Biochemist: The target is the serine/threonine-protein kinase RsbW from Rhodococcus sp. OK302: MLYRSTIEIPTHPAPFTTTALRELIAKLTRDCGVDADTTADLMLAINEAAIFLLSHAARDNVLKCQCALQTGVLRVMLATRMGSQIPPDPYSFELYLVRQLVDRMDLELHSESSASSPTAILVLEKVISRNAL

The starting binder is a nanobody: QVQLVESGGGLVQAGGSLRLSCAASGIHFFFYIMAWYRQDPGKQRALVARITSDGITDYDDSVKGRFTISRDNAKNTVHLQMNSLKPEDTAVYYCNAYSEILDRDYWGQGTQVTVSS

Predicted structure:
């Protein structure tokens, strides 16, 4: 089954809420019959990834989230403009945890112009095991 | 660093065929809409064909039935099979990758296609 969805999470005001993202993932995993352990791991991984990016995000921006589930592989792209030129630490504990819960995690920095802070992009991939229910 | 590298251009007789290829690196290819654009001398780039990550295609009317776009998500490549070429197909062809979430394009350096009478 092909599924594709996009949501945005405001970077301010704090505290951040990832409820919409978690609800999206819960719906995807439910509709695809994903087992409970994989669902819990995905929920935790995606929540930590979103909070990591939100903690580095520019004020008055959004965290953009794109999720796609195709042929047993869930792919999630999370992107936001950073609040500073200083790159996020790719070896932070939050990202260490995410790496343990998914099959692939990549953090990239993309500059649009020399005058603006870069866009941080975090991509997660997980092979999904189907549960017979 | 994002790189899109085109190949397969060249000189061909009218009625002939060429297969353009584009290899992408530095992007998460699955999240990108891939496309081929052409630029005629003195004109702006124009869309020729595009393909989504799940294989949905769109073509300019002038190439429908003659050109076929395809992609290989495992190899991070996109191709344009160009059949029944006409002299008016002569142009520089560019590979394009577009991210909807980033609202951002990346471009290759282009490959020349020349169709002689």

How does it sit?

Structural biologist: Every structure and outcome here comes from computation, not from measurement. Numbering runs sequentially along each chain, without an antibody scheme.

The nanobody covers a surface made mostly of strands. In CDR1, H28 hydrogen-bonds to target E108, while F30 and F31 lie around target R75. In CDR2, S53 hydrogen-bonds to target R4 and D54 touches target L2. CDR3 spans target residues from K64 and M77 to H110, E112 and I121.

Biochemist: What does L102Y do in CDR3?

Structural biologist: This candidate is predicted to bind more weakly than its parent, the best design so far. Leucine rests against target I121, whereas the tyrosine variant cannot be placed reliably. The ring may be too bulky.

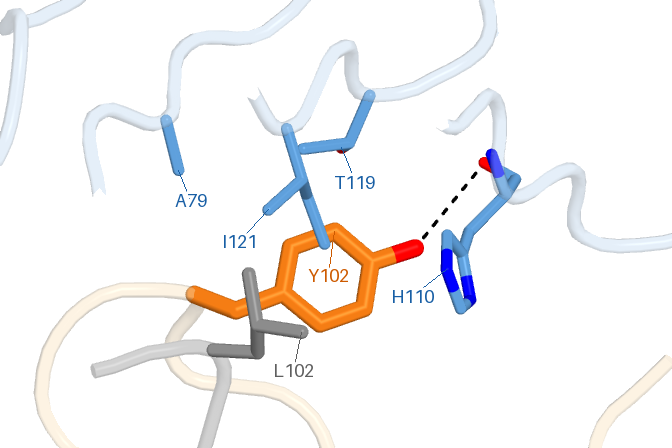
L102Y, with the old side chain gray, the new one orange, and target A79, H110, T119 and I121 blue. These views use one predicted model apiece and draw its polar contacts as dashes; the text follows the consensus of the predictions, so the two can differ.

Biochemist: And Y106M, further along that loop?

Structural biologist: Predicted binding is about unchanged, so the parent stays. Methionine gives up a hydrogen bond to target H110 and finds no lasting partner, suggesting that bond adds little here.

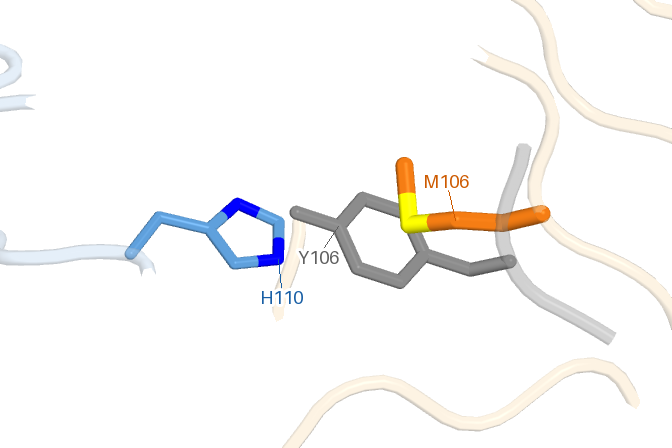
Y106M beside target H110.

Biochemist: What about R104Y in CDR3?

Structural biologist: It is predicted to bind more tightly and becomes the parent. Arginine's salt bridge to target E112 and hydrogen bond to T119 give way to tyrosine lying against target H110. Ring packing may be worth more than polar bonds that compete with water.

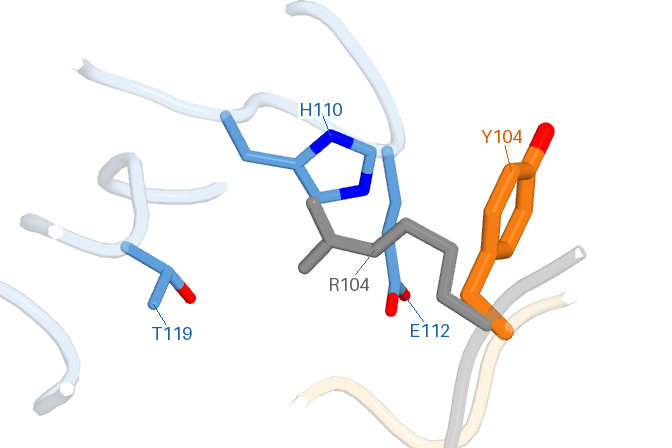
R104Y with target H110, E112 and T119.

Biochemist: How does D54S fare in CDR2?

Structural biologist: The prediction is weaker binding. Both side chains touch target L2, so the contacts do not explain the difference.

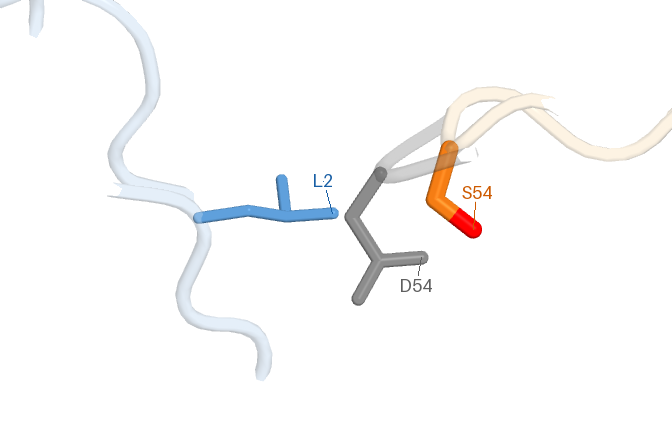
D54S beside target L2.

Biochemist: Suppose CDR1 and CDR3 change together, with F30I/E100W?

Structural biologist: The pair is predicted to bind more tightly, and both mutations carry forward. Isoleucine keeps target L2 and A68 but leaves Q70 and R75. Position 100 trades a salt bridge with target R4 for packing across target T6, E8, K64 and Q66. It also gains a backbone hydrogen bond to K64 as binder I101 loses its own. The broad indole plausibly suits these strands, but neither mutation can take sole credit.

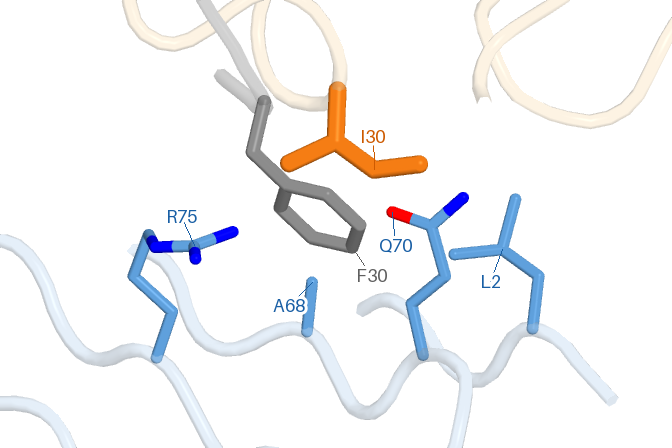
F30I with target L2, A68, Q70 and R75.

Biochemist: What happens with F29S/I30F in CDR1?

Structural biologist: That candidate is predicted to bind far more weakly. Position 29 has no stable target contact either way, while the restored phenylalanine meets target Q70 and R75 instead of L2 and A68. Binder F29 might support the loop's shape, but the two effects cannot be separated.

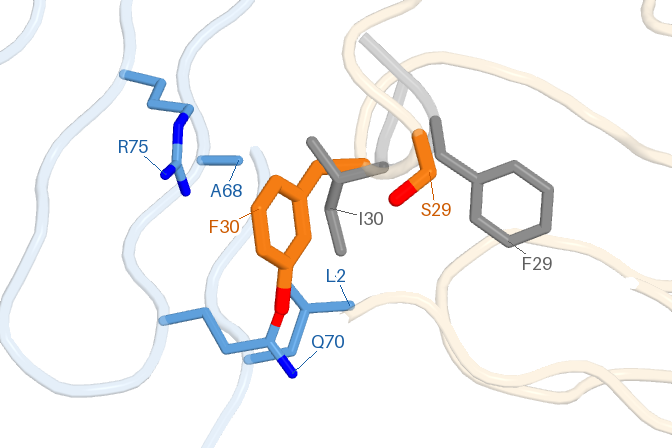
F29S/I30F with target L2, A68, Q70 and R75.

Biochemist: And L102T?

Structural biologist: Predicted binding is much weaker. In this parent, leucine spans target H110, T119 and I121, and threonine reaches only I121. A shorter, more polar side chain probably leaves the patch underfilled.

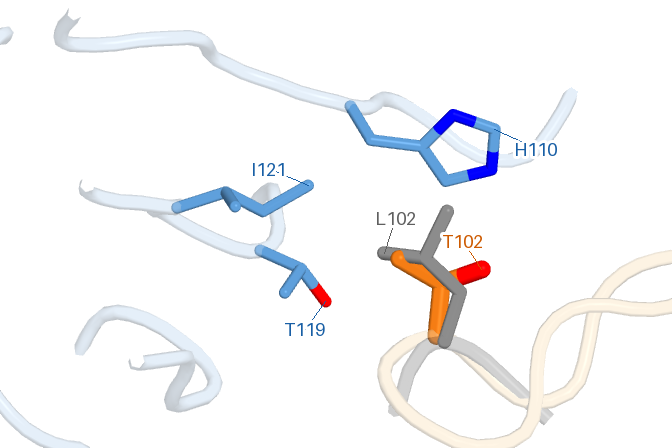
L102T with target H110, T119 and I121.

Biochemist: What does W100G do?

Structural biologist: It is predicted to bind far more weakly. Glycine loses the packing on target T6, E8, K64 and Q66, along with the backbone bond to K64. That suggests the indole is an anchor, though glycine may also loosen CDR3.

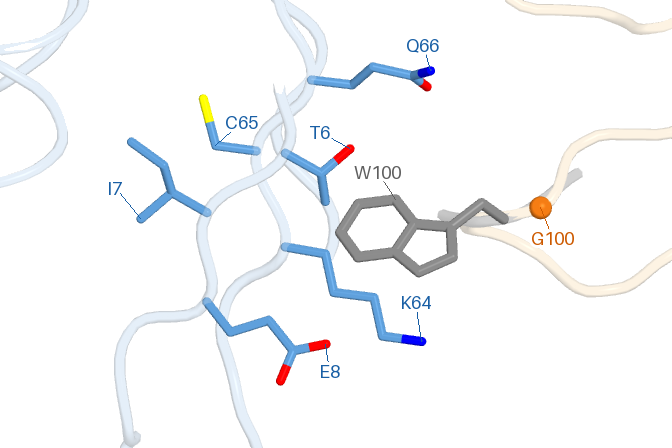
W100G with target T6, I7, E8, K64, C65 and Q66.

Biochemist: How about reversing a CDR3 charge with D103K?

Structural biologist: Much weaker binding is expected. Aspartate only grazes target K64 and E112, but lysine puts a positive charge near K64. Binder W100 also loses its backbone bond to that lysine and its contact with target Q66, so repulsion may unsettle the neighboring interface.

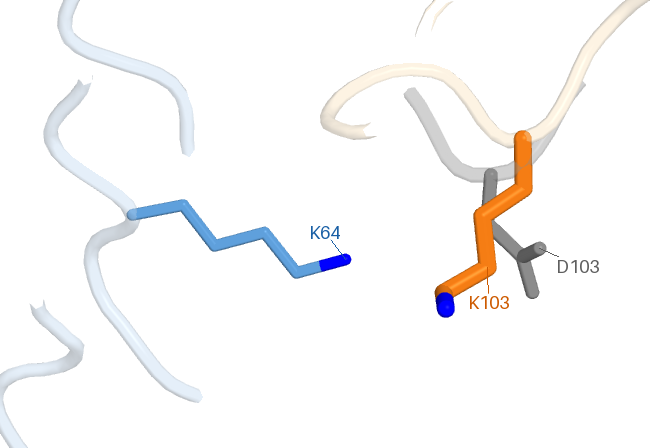
D103K beside target K64.

Biochemist: And L102R?

Structural biologist: This one is predicted to bind more weakly. Arginine gains a salt bridge to target E108 and keeps I121, but leaves H110 and T119. The charge pair apparently cannot replace leucine's compact hydrophobic fit.

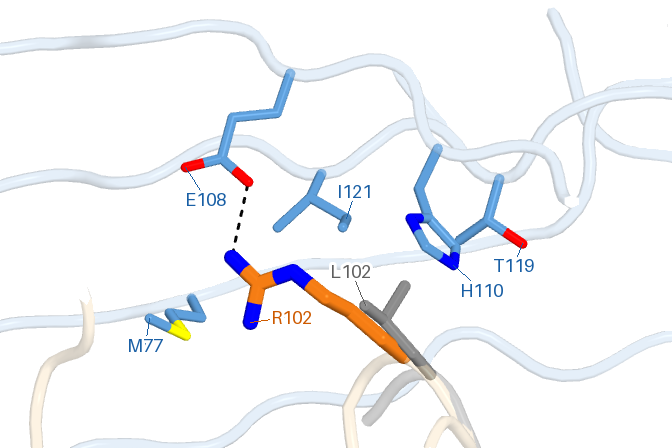
L102R with target M77, E108, H110, T119 and I121.

Biochemist: What about S53R in CDR2?

Structural biologist: Predicted binding weakens sharply. Serine hydrogen-bonds to target R4, while arginine presses against it, bringing together positive charges that probably repel.

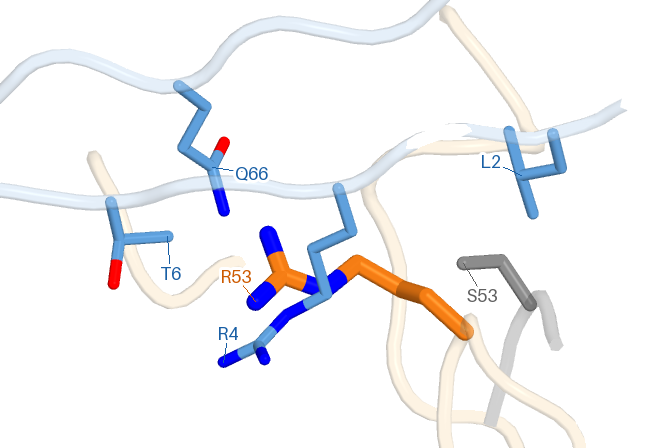
S53R with target L2, R4, T6 and Q66.

Biochemist: What comes of Y32A in CDR1?

Structural biologist: It is predicted to bind more tightly and is the new parent. Neither side chain holds a lasting target contact. Elsewhere, binder Y106 gains packing and a hydrogen bond with target E112, while binder I30, I101 and Y104 lose touch with target L2, L78 and H110, respectively. Removing the ring may let the loops resettle, but the contacts give no clear explanation.

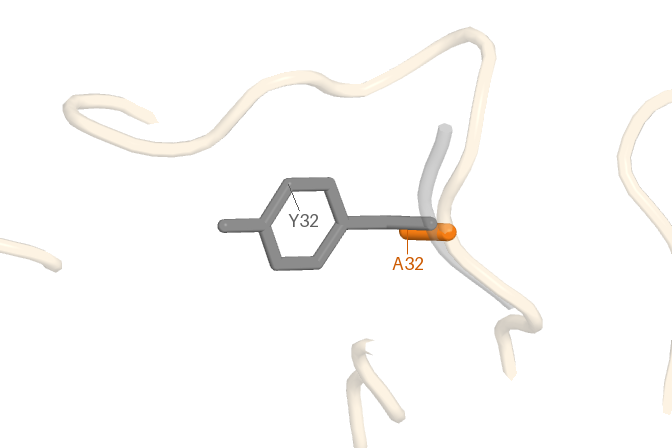
Y32A, with no target residue close enough to be drawn.

Biochemist: And I30Y/I101Y, in CDR1 and CDR3?

Structural biologist: The candidate is predicted to bind far more weakly. Position 30, now against target R75, keeps that contact. Position 101 holds target M77 and A79 but exchanges K64 and Q66 for I121, and binder Y106 lets go of target E112. Added bulk may displace CDR3, though either mutation could be responsible.

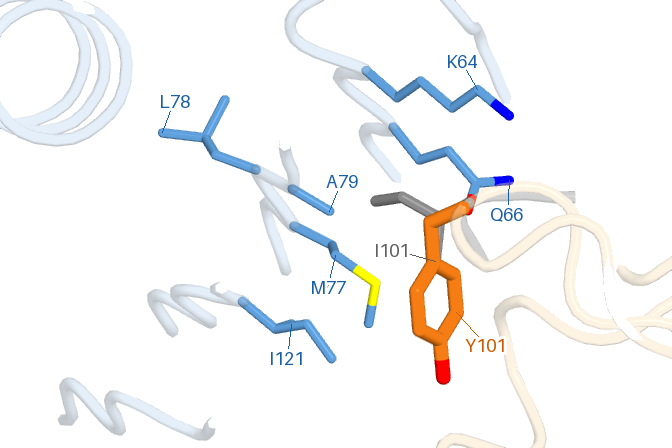
I101Y with target K64, Q66, M77, L78, A79 and I121.

Biochemist: How does D54G compare with the parent?

Structural biologist: It is predicted to bind more weakly. Here aspartate forms a salt bridge with target R4, whereas glycine merely brushes target L2. Since serine also loses ground, the negative charge may matter, although that earlier parent shows no such bridge from D54.

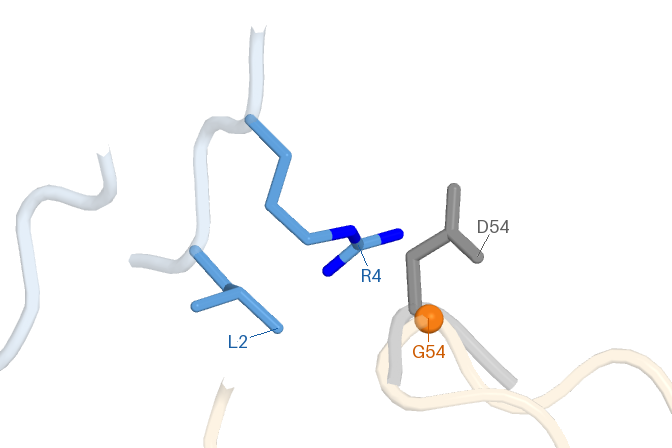
D54G with target L2 and R4.

Biochemist: What does F31L do in CDR1?

Structural biologist: Far weaker binding is predicted. Leucine retains target R4, Q66, A68 and M77 but misses C67 and R75. Hydrophobicity alone seems insufficient, and the ring's breadth and flatness probably count.

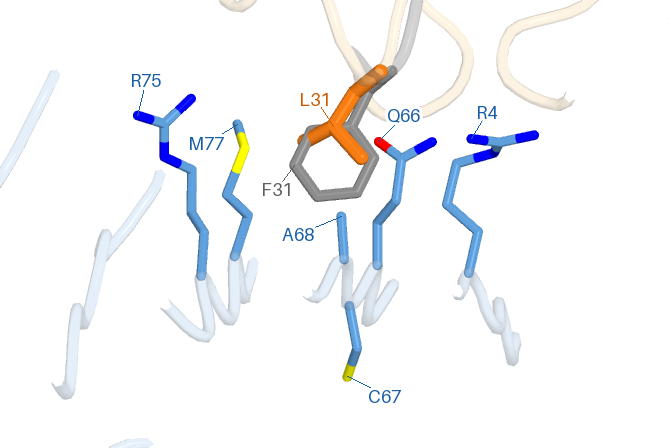
F31L with target R4, Q66, C67, A68, R75 and M77.

Biochemist: And F31S/L102Q?

Structural biologist: It is predicted to bind much more weakly, with no dependable placement on the target. Polar side chains replace the ring beside target M77 and the leucine against target I121. Lost hydrophobic packing is a likely cause, but each mutation's share is unknown.

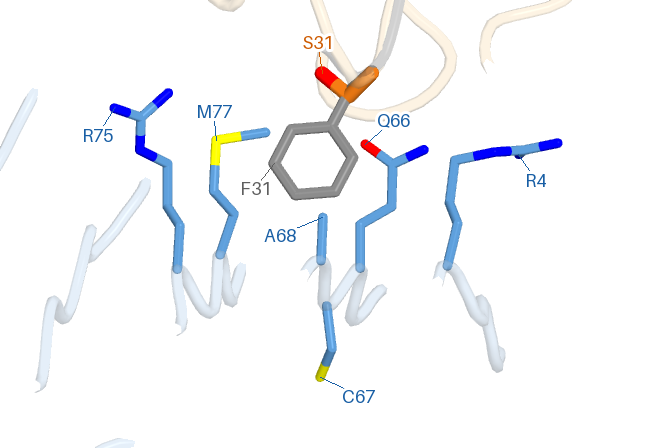
F31S, laid onto the parent's pose, with target R4, Q66, C67, A68, R75 and M77.

Biochemist: What about Y106Q?

Structural biologist: The prediction is weaker binding. Tyrosine now lies against target E112 and hydrogen-bonds to it, while glutamine makes no persistent contact. The neutral result for Y106M comes from a parent without that interaction, so this position's value may depend on its surroundings.

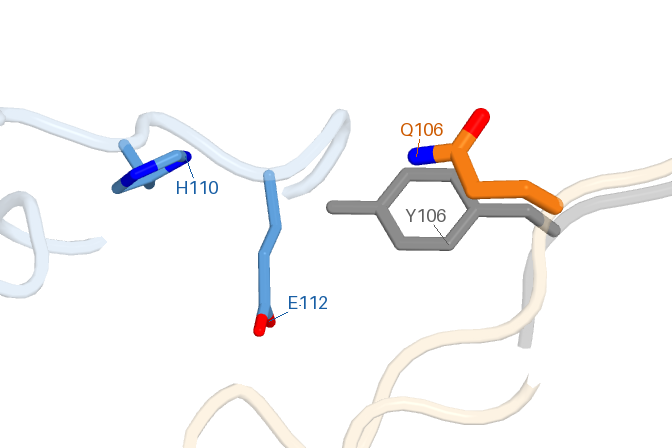
Y106Q with target H110 and E112.

Biochemist: Which design comes out best overall?

Structural biologist: The one carrying F30I/Y32A/E100W/R104Y, which has a confidently modelled interface and is predicted to bind far more tightly than the start: QVQLVESGGGLVQAGGSLRLSCAASGIHFIFAIMAWYRQDPGKQRALVARITSDGITDYDDSVKGRFTISRDNAKNTVHLQMNSLKPEDTAVYYCNAYSWILDYDYWGQGTQVTVSS

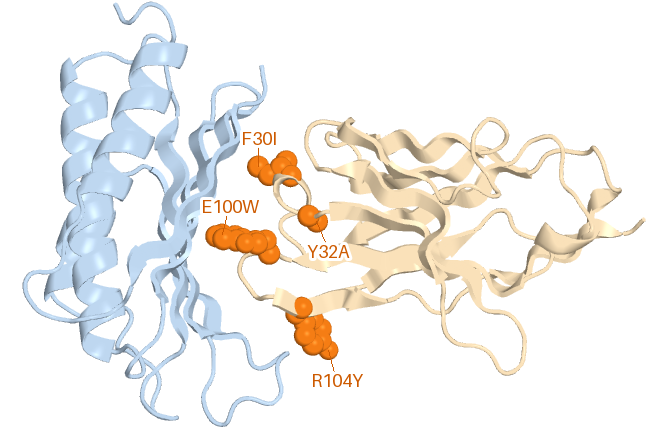
The whole final complex, with the target pale blue, the binder pale orange and side chains that differ from the start as orange spheres.

Biochemist: So what does this target want from a binder?

Structural biologist: The predictions favor well-fitted hydrophobic side chains across its strands: broad rings at binder F31 and W100, and leucine at 102 against target H110, T119 and I121. Isoleucines at 30 and 101 fit too, though the evidence comes only from paired mutations. Around that core, they favor tyrosines at 104 and 106 by target E112, a small alanine at 32, and a hydrogen-bonding serine at 53 and acidic aspartate at 54 facing target R4.

They argue against shrinking either central ring, putting bulkier or polar residues at 102, removing the charge at 54, and placing positive charges at 53 or 103, next to target R4 and K64.